Antibody Fv design against a Chthoniobacter UreE-like protein

Target, the urease accessory protein UreE-like protein from Chthoniobacter: MELIYHALSEQPESLPVLRIPVERLTLAKRRWRGVAEDGQEFGFDLETPLADGAAVFQSEVAVYVLAQKYEPVLEVRTSECGVRNGGDAARLGWMIGNLHFQIEIVEDVVRVMDDPAVRQLFEREGIIYSACKRVFHPLSGGHRH

Starting Fv: VH: EVQLQESGPSLVKPSQTLSLTCSVTGDRVSEEEWSWIRKFPGNKLEYMGYIDYDGDTYYHPSLKSRISITRDTSKNQYYLQLNSVTTEDTATYYCASTEEFVWGAGTTVTVSS VL: DIVLTQSPATLSVTPGDSVSLSCRASQSVSLHLHWYQQKSHESPRLLIKYASILDSGIPSRFSGSGSGTDFTLSINSVETEDFGMYFCQQDRRKPYTFGGGTKLEIK

A model of the two together, with the target as the first chain:
């Protein structure tokens, strides 16, 4: 098992990339264990959490990078859901935030974790949503570490 | 533009395994959820299952004991395997993109002695 | 399983007529109901997603409405290219299911 204390300062351009899959909430931790695509084990003991995509280890044959896993999310495309103006979009965000869920905004899409409470809210309010999987990077303003 | 094309045998004998390939262009198999759907004689459609971008699968409960959906990301293909077929598995088989709602052209498979 | 019942089974019309096709779910699917068209020797084509959202490239004479258990696909002024089969599909609850179809044919 390789021990990792910080990200690499530089990433070699010519080496193949191997991924270390990691859950979003685990990636937010300072101490955790992961297994890369080739079976190589890593232990993390960090001063600060690393970001999705960080390069963490280089062998003679590969560079190992963190790869945040996809997770179930609900998406509302505000241009399609009947949002009449910025006030309607703000109300959507406020309702989700009032349930204590974080959101991610990508272009005209509002993304939130797939949870029965959020599904119930959307169905009650007549909000069109799709269920899918994404690499979810919520806005950080609602949570403290 | 996503395009899907089914390929495989048009005739399979009872008790054998039906194996179909879906070739995908215009998108990467690793980046979406991909379905198999079949249409029986008489226009009845059945959603058979899917494989998502991380390789997790869902199967219709009535098929769960004999269906397998797999993929090969290097060939940009995904596959249907249906074991122990009977004449009731005679249908047109479609591959489809779940998130884009796009269907392949379909391939008709007859299960007959 | 959620059963989707389409009516009528066959609808005979003259080009220029306006028509409505029904899809009824055995239990609520909220807005998770989609409409497909399938012409002879073709694969299904998405018309309407999530009950009412017209897919890109679909003519504006098509529209969808409804929520919960009762859904309608409307075609305003049917054109000759519209004849074929129409299916509804739900994906709110597994197993995902399709309706039995409505055949739109020339009178």
């Amino acid at each position: 098992m390789e021990l990792i204390y910080h990200a690499l300062s530089e990433q070699p351009e010519s080496l193949p990339v191997l991924r270390i899959p990691v859950e979003r909430l685990t990636l937010a931790k300072r101490r955790w264990r992961g297994v890369a695509e080739d079976g190589q084990e890593f232990g993390f003991d960090l001063e600060t959490p690393l970001a999705d995509g960080a390069a963490v280890f280089q062998s003679e044959v590969a560079v190992y990078v963190l790869a945040q896993k996809y997770e179930p999310v609900l998406e509302v495309r505000t241009s399609e859901c009947g949002v009449r103006n910025g006030g309607d979009a703000a109300r959507l965000g406020w309702m989700i935030g009032n349930l204590h869920f974080q959101i991610e905004i990508v272009e005209d899409v509002v993304r939130v974790m797939d949870d029965p409470a959020v599904r119930q809210l959307f169905e009650r309010e007549g909000i069109i949503y799709s269920a899918c999987k994404r690499v979810f990077h919520p806005l950080s303003g609602g949570h403290r570490h | 533009e996503v395009q899907l094309q089914e390929s495989g045998p048009s005739l399979v004998k009872p008790s054998q395994t039906l194996s179909l390939t879906c070739s995908v262009t215009g998108d990467r198999v690793s980046e979406e959820e991909w379905s198999w759907i079949r249409k029986f004689p008489g226009n009845k459609l059945e959603y058979m299952g899917y494989i998502d971008y991380d390789g997790d699968t869902y199967y219709h409960p009535s098929l769960k004991s004999r269906i397998s959906i797999t993929r090969d990301t290097s060939k940009n293909q995904y596959y249907l395997q249906l074991n122990s077929v009977t004449t009731e598995d005679t249908a047109t088989y479609y591959c489809a993109s779940t998130e884009e709602f796009v269907w392949g052209a379909g391939t008709t498979v007859t299960v007959s002695s | 399983d959620i059963v989707l019942t389409q009516s009528p089974a066959t609808l005979s019309v003259t080009p220029g007529d306006s028509v409505s096709l029904s899809c009824r779910a055995s239990q609520s699917v909220s807005l998770h109901l989609h409409w497909y068209q399938q012409k002879s020797h073709e694969s299904p084509r998405l018309l309407i997603k999530y009950a009412s959202i017209l897919d890109s490239g679909i003519p504006s004479r098509f529209s969808g409405s409804g929520s919960g258990t009762d859904f309608t696909l409307s075609i305003n002024s049917v054109e000759t290219e519209d004849f074929g089969m129409y299916f509804c599909q739900q994906d709110r609850r597994k197993p995902y299911t399709f309706g039995g179809g409505t055949k739109l044919e020339i009178k």

The site comprised target residues Glu123 in a helix, Ser130, Cys132, Lys133 and Arg134 in strands, and Tyr70, Glu80, Gly126, Ile128 and Tyr129 in loops. The heavy chain faced Tyr70, Lys133 and Arg134, while the light chain faced Glu80, Glu123, Ile128 and Tyr129. All structures and outcomes here were computed, and none was verified by experiment.

Binder residues carry H: or L: and are numbered sequentially along each chain; target residues have no prefix. Each candidate was made from, and compared with, the template, meaning the best design up to that point.

1. H:D52R replaced a CDR-H2 aspartate that lay against Lys133 and formed a salt bridge with it. The prediction was that this greatly weakened binding. No reliable complex emerged, probably because a bulky positive side chain now faced a positive lysine.

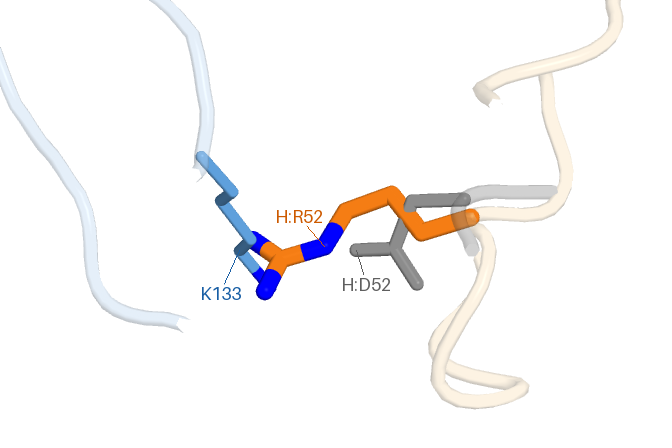
H:D52R overlaid on the earlier pose near Lys133, with the old side chain gray, the new one orange and the target blue. The close-ups each come from a single predicted structure, whose polar contacts are dashed; some don't hold up in repeat predictions, and the text doesn't count them.

2. H:D54Q and H:E99D altered salt-bridge partners of Lys133 and Arg134, respectively, and L:L31M changed a leucine that grazed Gly126 and Ile128. In their presence, predicted binding appeared sharply diminished. The pose became uncertain. Lost charge at H:54 or shorter reach at H:99 could have contributed, but the three effects were inseparable.

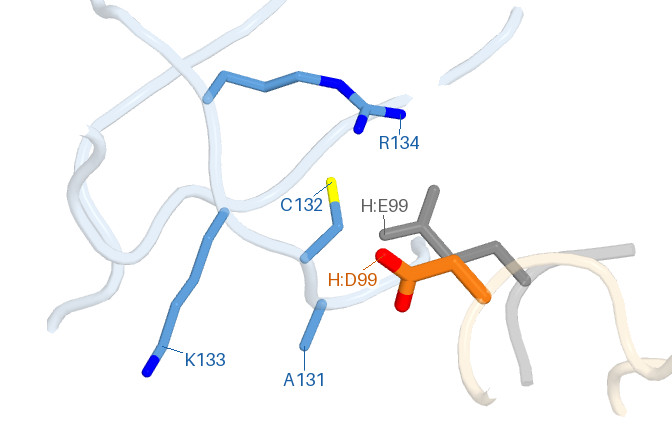
H:E99D with Ala131, Cys132, Lys133 and Arg134.

3. H:D52Q put a neutral amide in place of the aspartate paired with Lys133. The computed verdict was greatly reduced binding, with no dependable placement of the Fv. This suggested that polarity could not substitute for the negative charge.

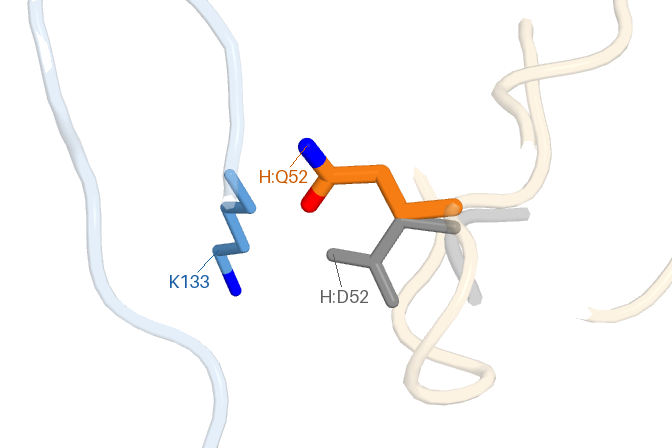
H:D52Q with Lys133.

4. H:Y53K removed a CDR-H2 ring resting on Tyr70 and Lys133. It came with L:L31E, at the edge of Gly126 and Ile128, and L:S52E, which changed a serine with no stable contact. Applied to the template, the set strongly disfavored modelled binding and left the pose unresolved. Lysine beside Lys133 and glutamate beside nonpolar Ile128 were both plausible liabilities.

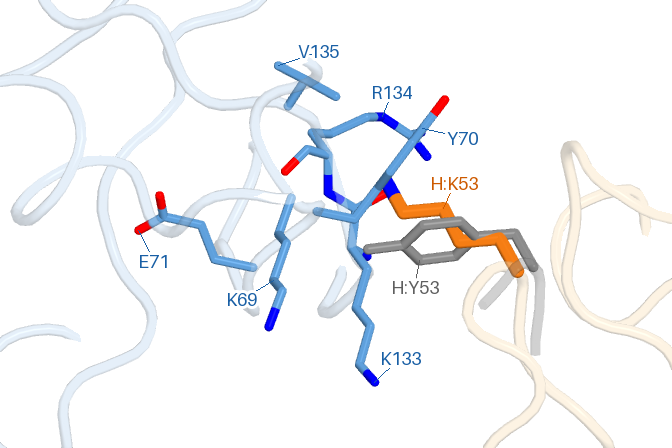
H:Y53K overlaid on the earlier pose, near Tyr70, Lys133 and Arg134.

5. L:H32F exchanged the CDR-L1 histidine lying against Tyr129 for phenylalanine. It was predicted to be highly detrimental to binding, and no credible complex formed. Both residues are aromatic, so histidine's smaller size or polar nitrogens probably mattered.

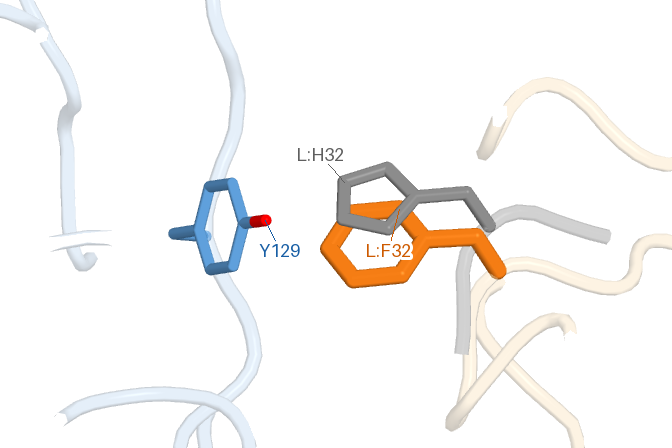
L:H32F with Tyr129.

6. H:E99G removed the CDR-H3 side chain that formed a salt bridge with Arg134. The model suggested much weaker binding and could not settle on a pose. Glycine offers no charge and may also have loosened the loop.

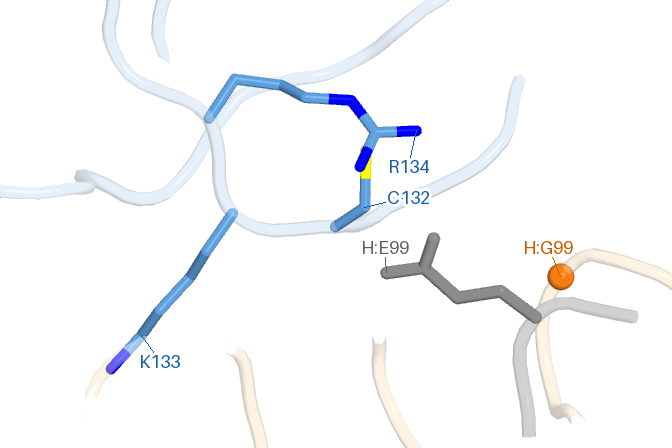
H:E99G with Cys132, Lys133 and Arg134.

7. L:R93T replaced a CDR-L3 arginine that had no lasting contact with the target. With this mutation, predicted binding appeared enhanced, and the candidate became the template. The threonine made no steady contact either, leaving the gain unexplained.

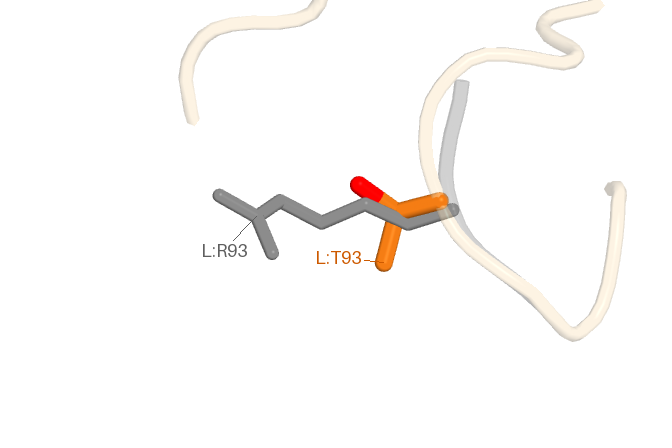
L:R93T, with no target residue close enough to show.

8. L:L31V shortened a CDR-L1 leucine that now sat against Gly126. The modelled verdict was reduced binding. Valine only brushed Ile128, so it probably lacked the reach to maintain the packing.

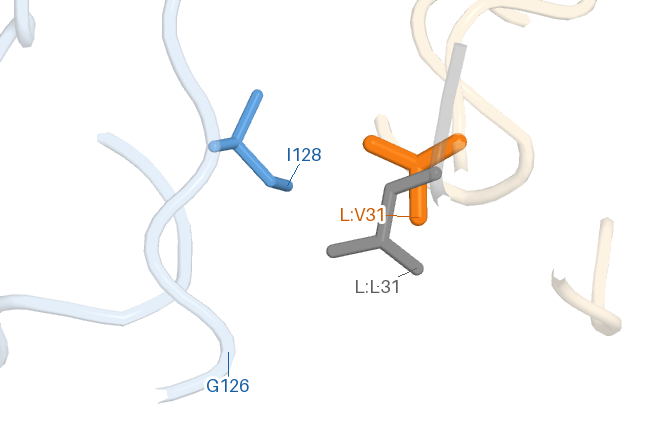
L:L31V with Gly126 and Ile128.

9. L:Y50V substituted a small branched residue for the CDR-L2 tyrosine covering Ile128. On the template, it heavily disfavored predicted binding, and the docking became unreliable. Valine is hydrophobic but likely could not replace the ring's broad surface.

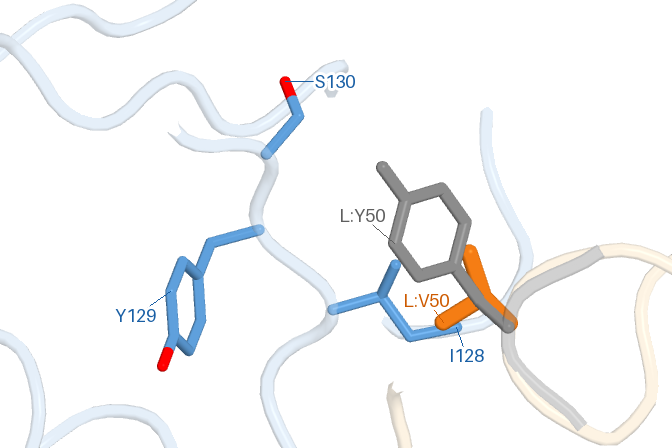
L:Y50V overlaid on the earlier pose, near Ile128, Tyr129 and Ser130.

10. H:Y53F removed the hydroxyl from a tyrosine that touched Tyr70 and Lys133 and, in this template, hydrogen-bonded to Arg134. L:S30T and L:I53Y enlarged residues touching Glu123 and Ile128, respectively. Together they were predicted to be very detrimental, giving no trustworthy pose. Crowding or the missing hydroxyl may have been responsible.

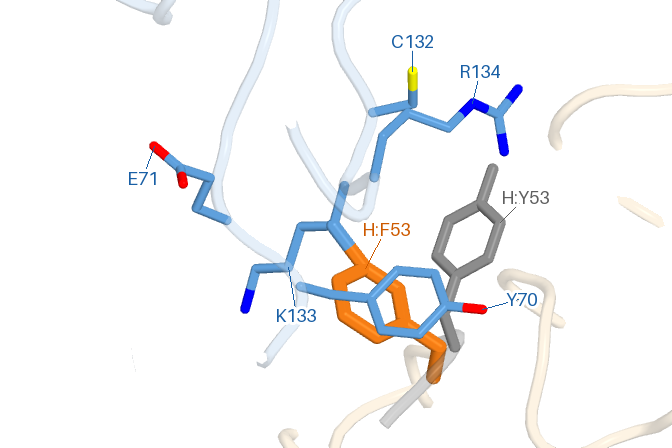
H:Y53F with Tyr70, Cys132, Lys133 and Arg134.

11. L:S30A changed the CDR-L1 serine against Glu123, while H:R28S and L:S52K changed residues without stable contacts. The prediction was stronger binding, and all three were carried forward. L:Ala30 still met Glu123, L:Lys52 grazed Ile128, and H:Ser28 made no steady contact. The serine hydroxyl at L:30 seemed dispensable, but no single mutation could be credited.

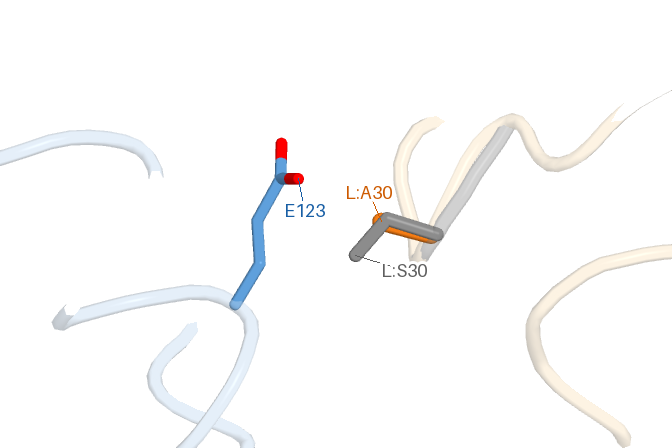
L:S30A with Glu123.

12. H:D52N replaced the aspartate bridging to Lys133 with its neutral counterpart. In its presence, computed binding appeared diminished. Asparagine made only glancing contact with Lys133, and the salt bridge was gone. Because the shape was nearly unchanged, this pointed to charge, consistent with the arginine and glutamine results.

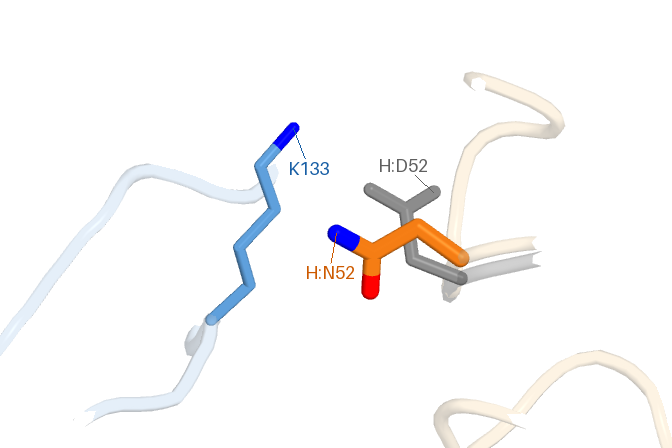
H:D52N with Lys133.

13. L:H32W enlarged a histidine that lay on Tyr129 and now hydrogen-bonded to its backbone. L:Y50L replaced the ring on Ile128, and L:R92H replaced the CDR-L3 arginine that touched Glu123 and formed a salt bridge with it. The predicted verdict was severely reduced binding, without a convincing pose. The result agreed with the earlier single mutations at L:32 and L:50 but did not isolate L:92.

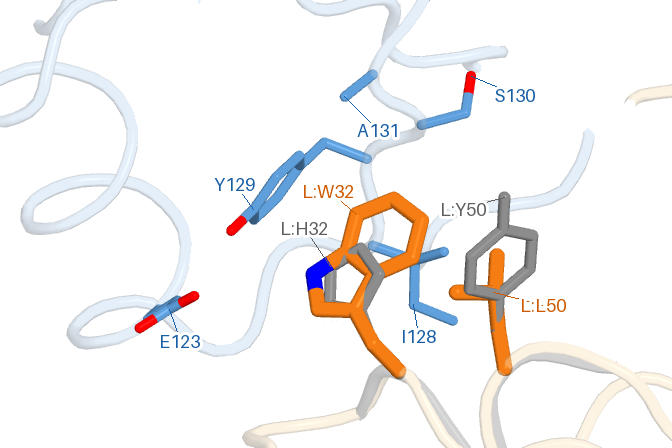
L:H32W and L:Y50L overlaid on the earlier pose, near Glu123, Ile128 and Tyr129.

14. H:E99K reversed the charge paired with Arg134, L:A30S restored serine against Glu123, and L:Y96S changed a CDR-L3 residue with no steady contact. Applied to the template, they disfavored computed binding. H:Lys99 hydrogen-bonded to the Ala131 backbone instead, L:Ser30 still touched Glu123, and L:Ser96 gained nothing. The lost salt bridge was a likely contributor, though the contacts did not establish why this loss was milder than with glycine.

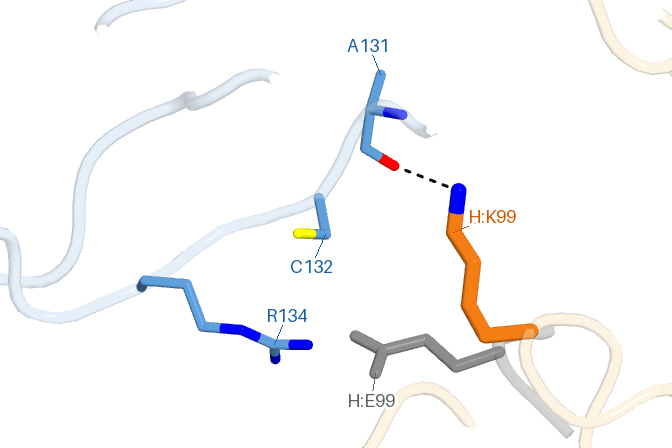
H:E99K with Ala131, Cys132 and Arg134.

15. H:S30T changed a CDR-H1 serine that skimmed Tyr70. H:V29I in the same loop and H:T98H in CDR-H3 changed residues lacking stable contacts. The combination was predicted to be beneficial and became the template. H:Thr30 hydrogen-bonded to Tyr70 through its backbone, the other two gained no contacts, and H:Tyr53 lost its bond to Arg134. CDR-H1 may have settled more favorably, though the individual contributions were unknown.

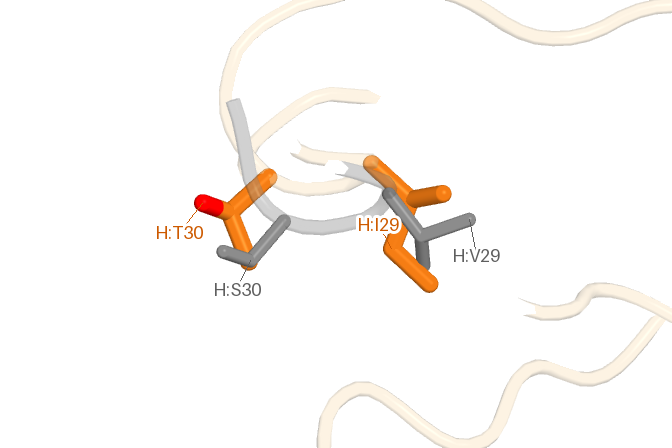
H:S30T and H:V29I, with no target residue close enough to show.

16. H:E33Q neutralized a CDR-H1 glutamate that had no persistent target contact. The model indicated weaker binding. Glutamine made no steady contact either. H:Tyr53 regained its hydrogen bond to Arg134 and rested against it, but the H:Thr30 bond to Tyr70 and the H:Asp52 salt bridge to Lys133 disappeared. The glutamate may have supported these indirectly, through loop shape or local charge.

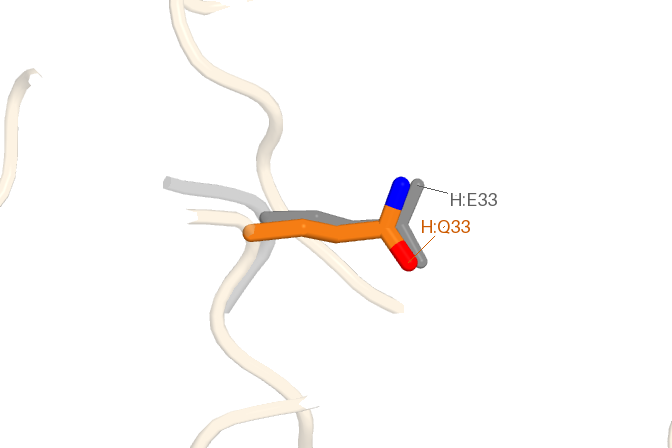
H:E33Q, with no target residue close enough to show.

17. H:E32D shortened another CDR-H1 glutamate without a stable contact, preserving its charge. With it, predicted binding appeared enhanced, and the mutation was kept. The aspartate likewise stayed clear of the target, so contacts did not explain the improvement.

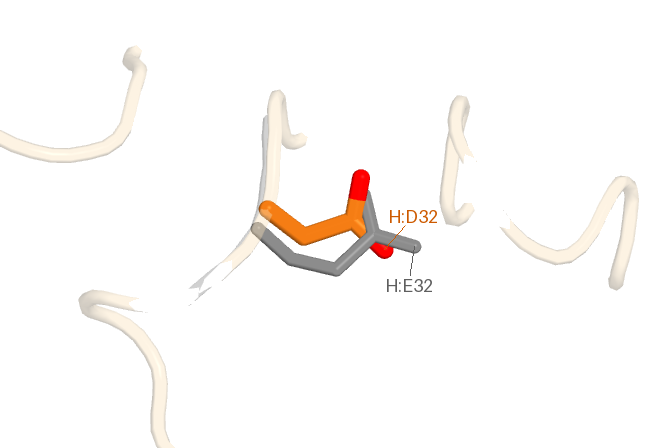
H:E32D, with no target residue close enough to show.

Candidate 17 was the best overall, with a confidently modelled interface and far better predicted binding than the start. It carried H:R28S, H:V29I, H:S30T, H:E32D, H:T98H, L:S30A, L:S52K and L:R93T.

Final Fv: VH: EVQLQESGPSLVKPSQTLSLTCSVTGDSITEDEWSWIRKFPGNKLEYMGYIDYDGDTYYHPSLKSRISITRDTSKNQYYLQLNSVTTEDTATYYCASHEEFVWGAGTTVTVSS VL: DIVLTQSPATLSVTPGDSVSLSCRASQSVALHLHWYQQKSHESPRLLIKYAKILDSGIPSRFSGSGSGTDFTLSINSVETEDFGMYFCQQDRTKPYTFGGGTKLEIK

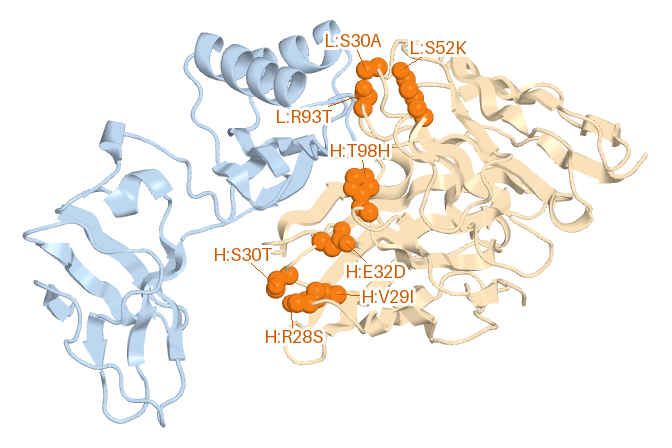
The final complex, with the target pale blue, the binder pale orange and the changed side chains as orange spheres.

The predictions favored acidic side chains facing the target's basic strand: H:Asp52, H:Asp54 and H:Asp56 around Lys133, and H:Glu99 at Arg134. Single mutations supported this directly at H:52 and H:99, and suggested an indirect role for H:Glu33. Alongside them, the H:Tyr53 ring covered Tyr70, Cys132 and Lys133, while H:Glu31 and the H:Thr30 backbone hydrogen-bonded to Tyr70.

On the light chain, the predictions favored a broad ring at L:Tyr50 against Ile128, the reach of L:Leu31 toward Gly126 and Ile128, and a polar ring at L:His32 for Tyr129 and its backbone. L:Ile53 added nonpolar packing and small L:Ala30 fitted against Glu123. Basic L:Lys49 and L:Arg92 paired with Glu80 and Glu123, though neither was tested alone.

The changes to avoid, by these predictions, were removing or reversing the negative charge near Lys133 and Arg134, shrinking the side chains around Ile128, and replacing L:His32 with a larger, less polar ring. The predicted gains came from candidates that preserved these core residues and altered the periphery.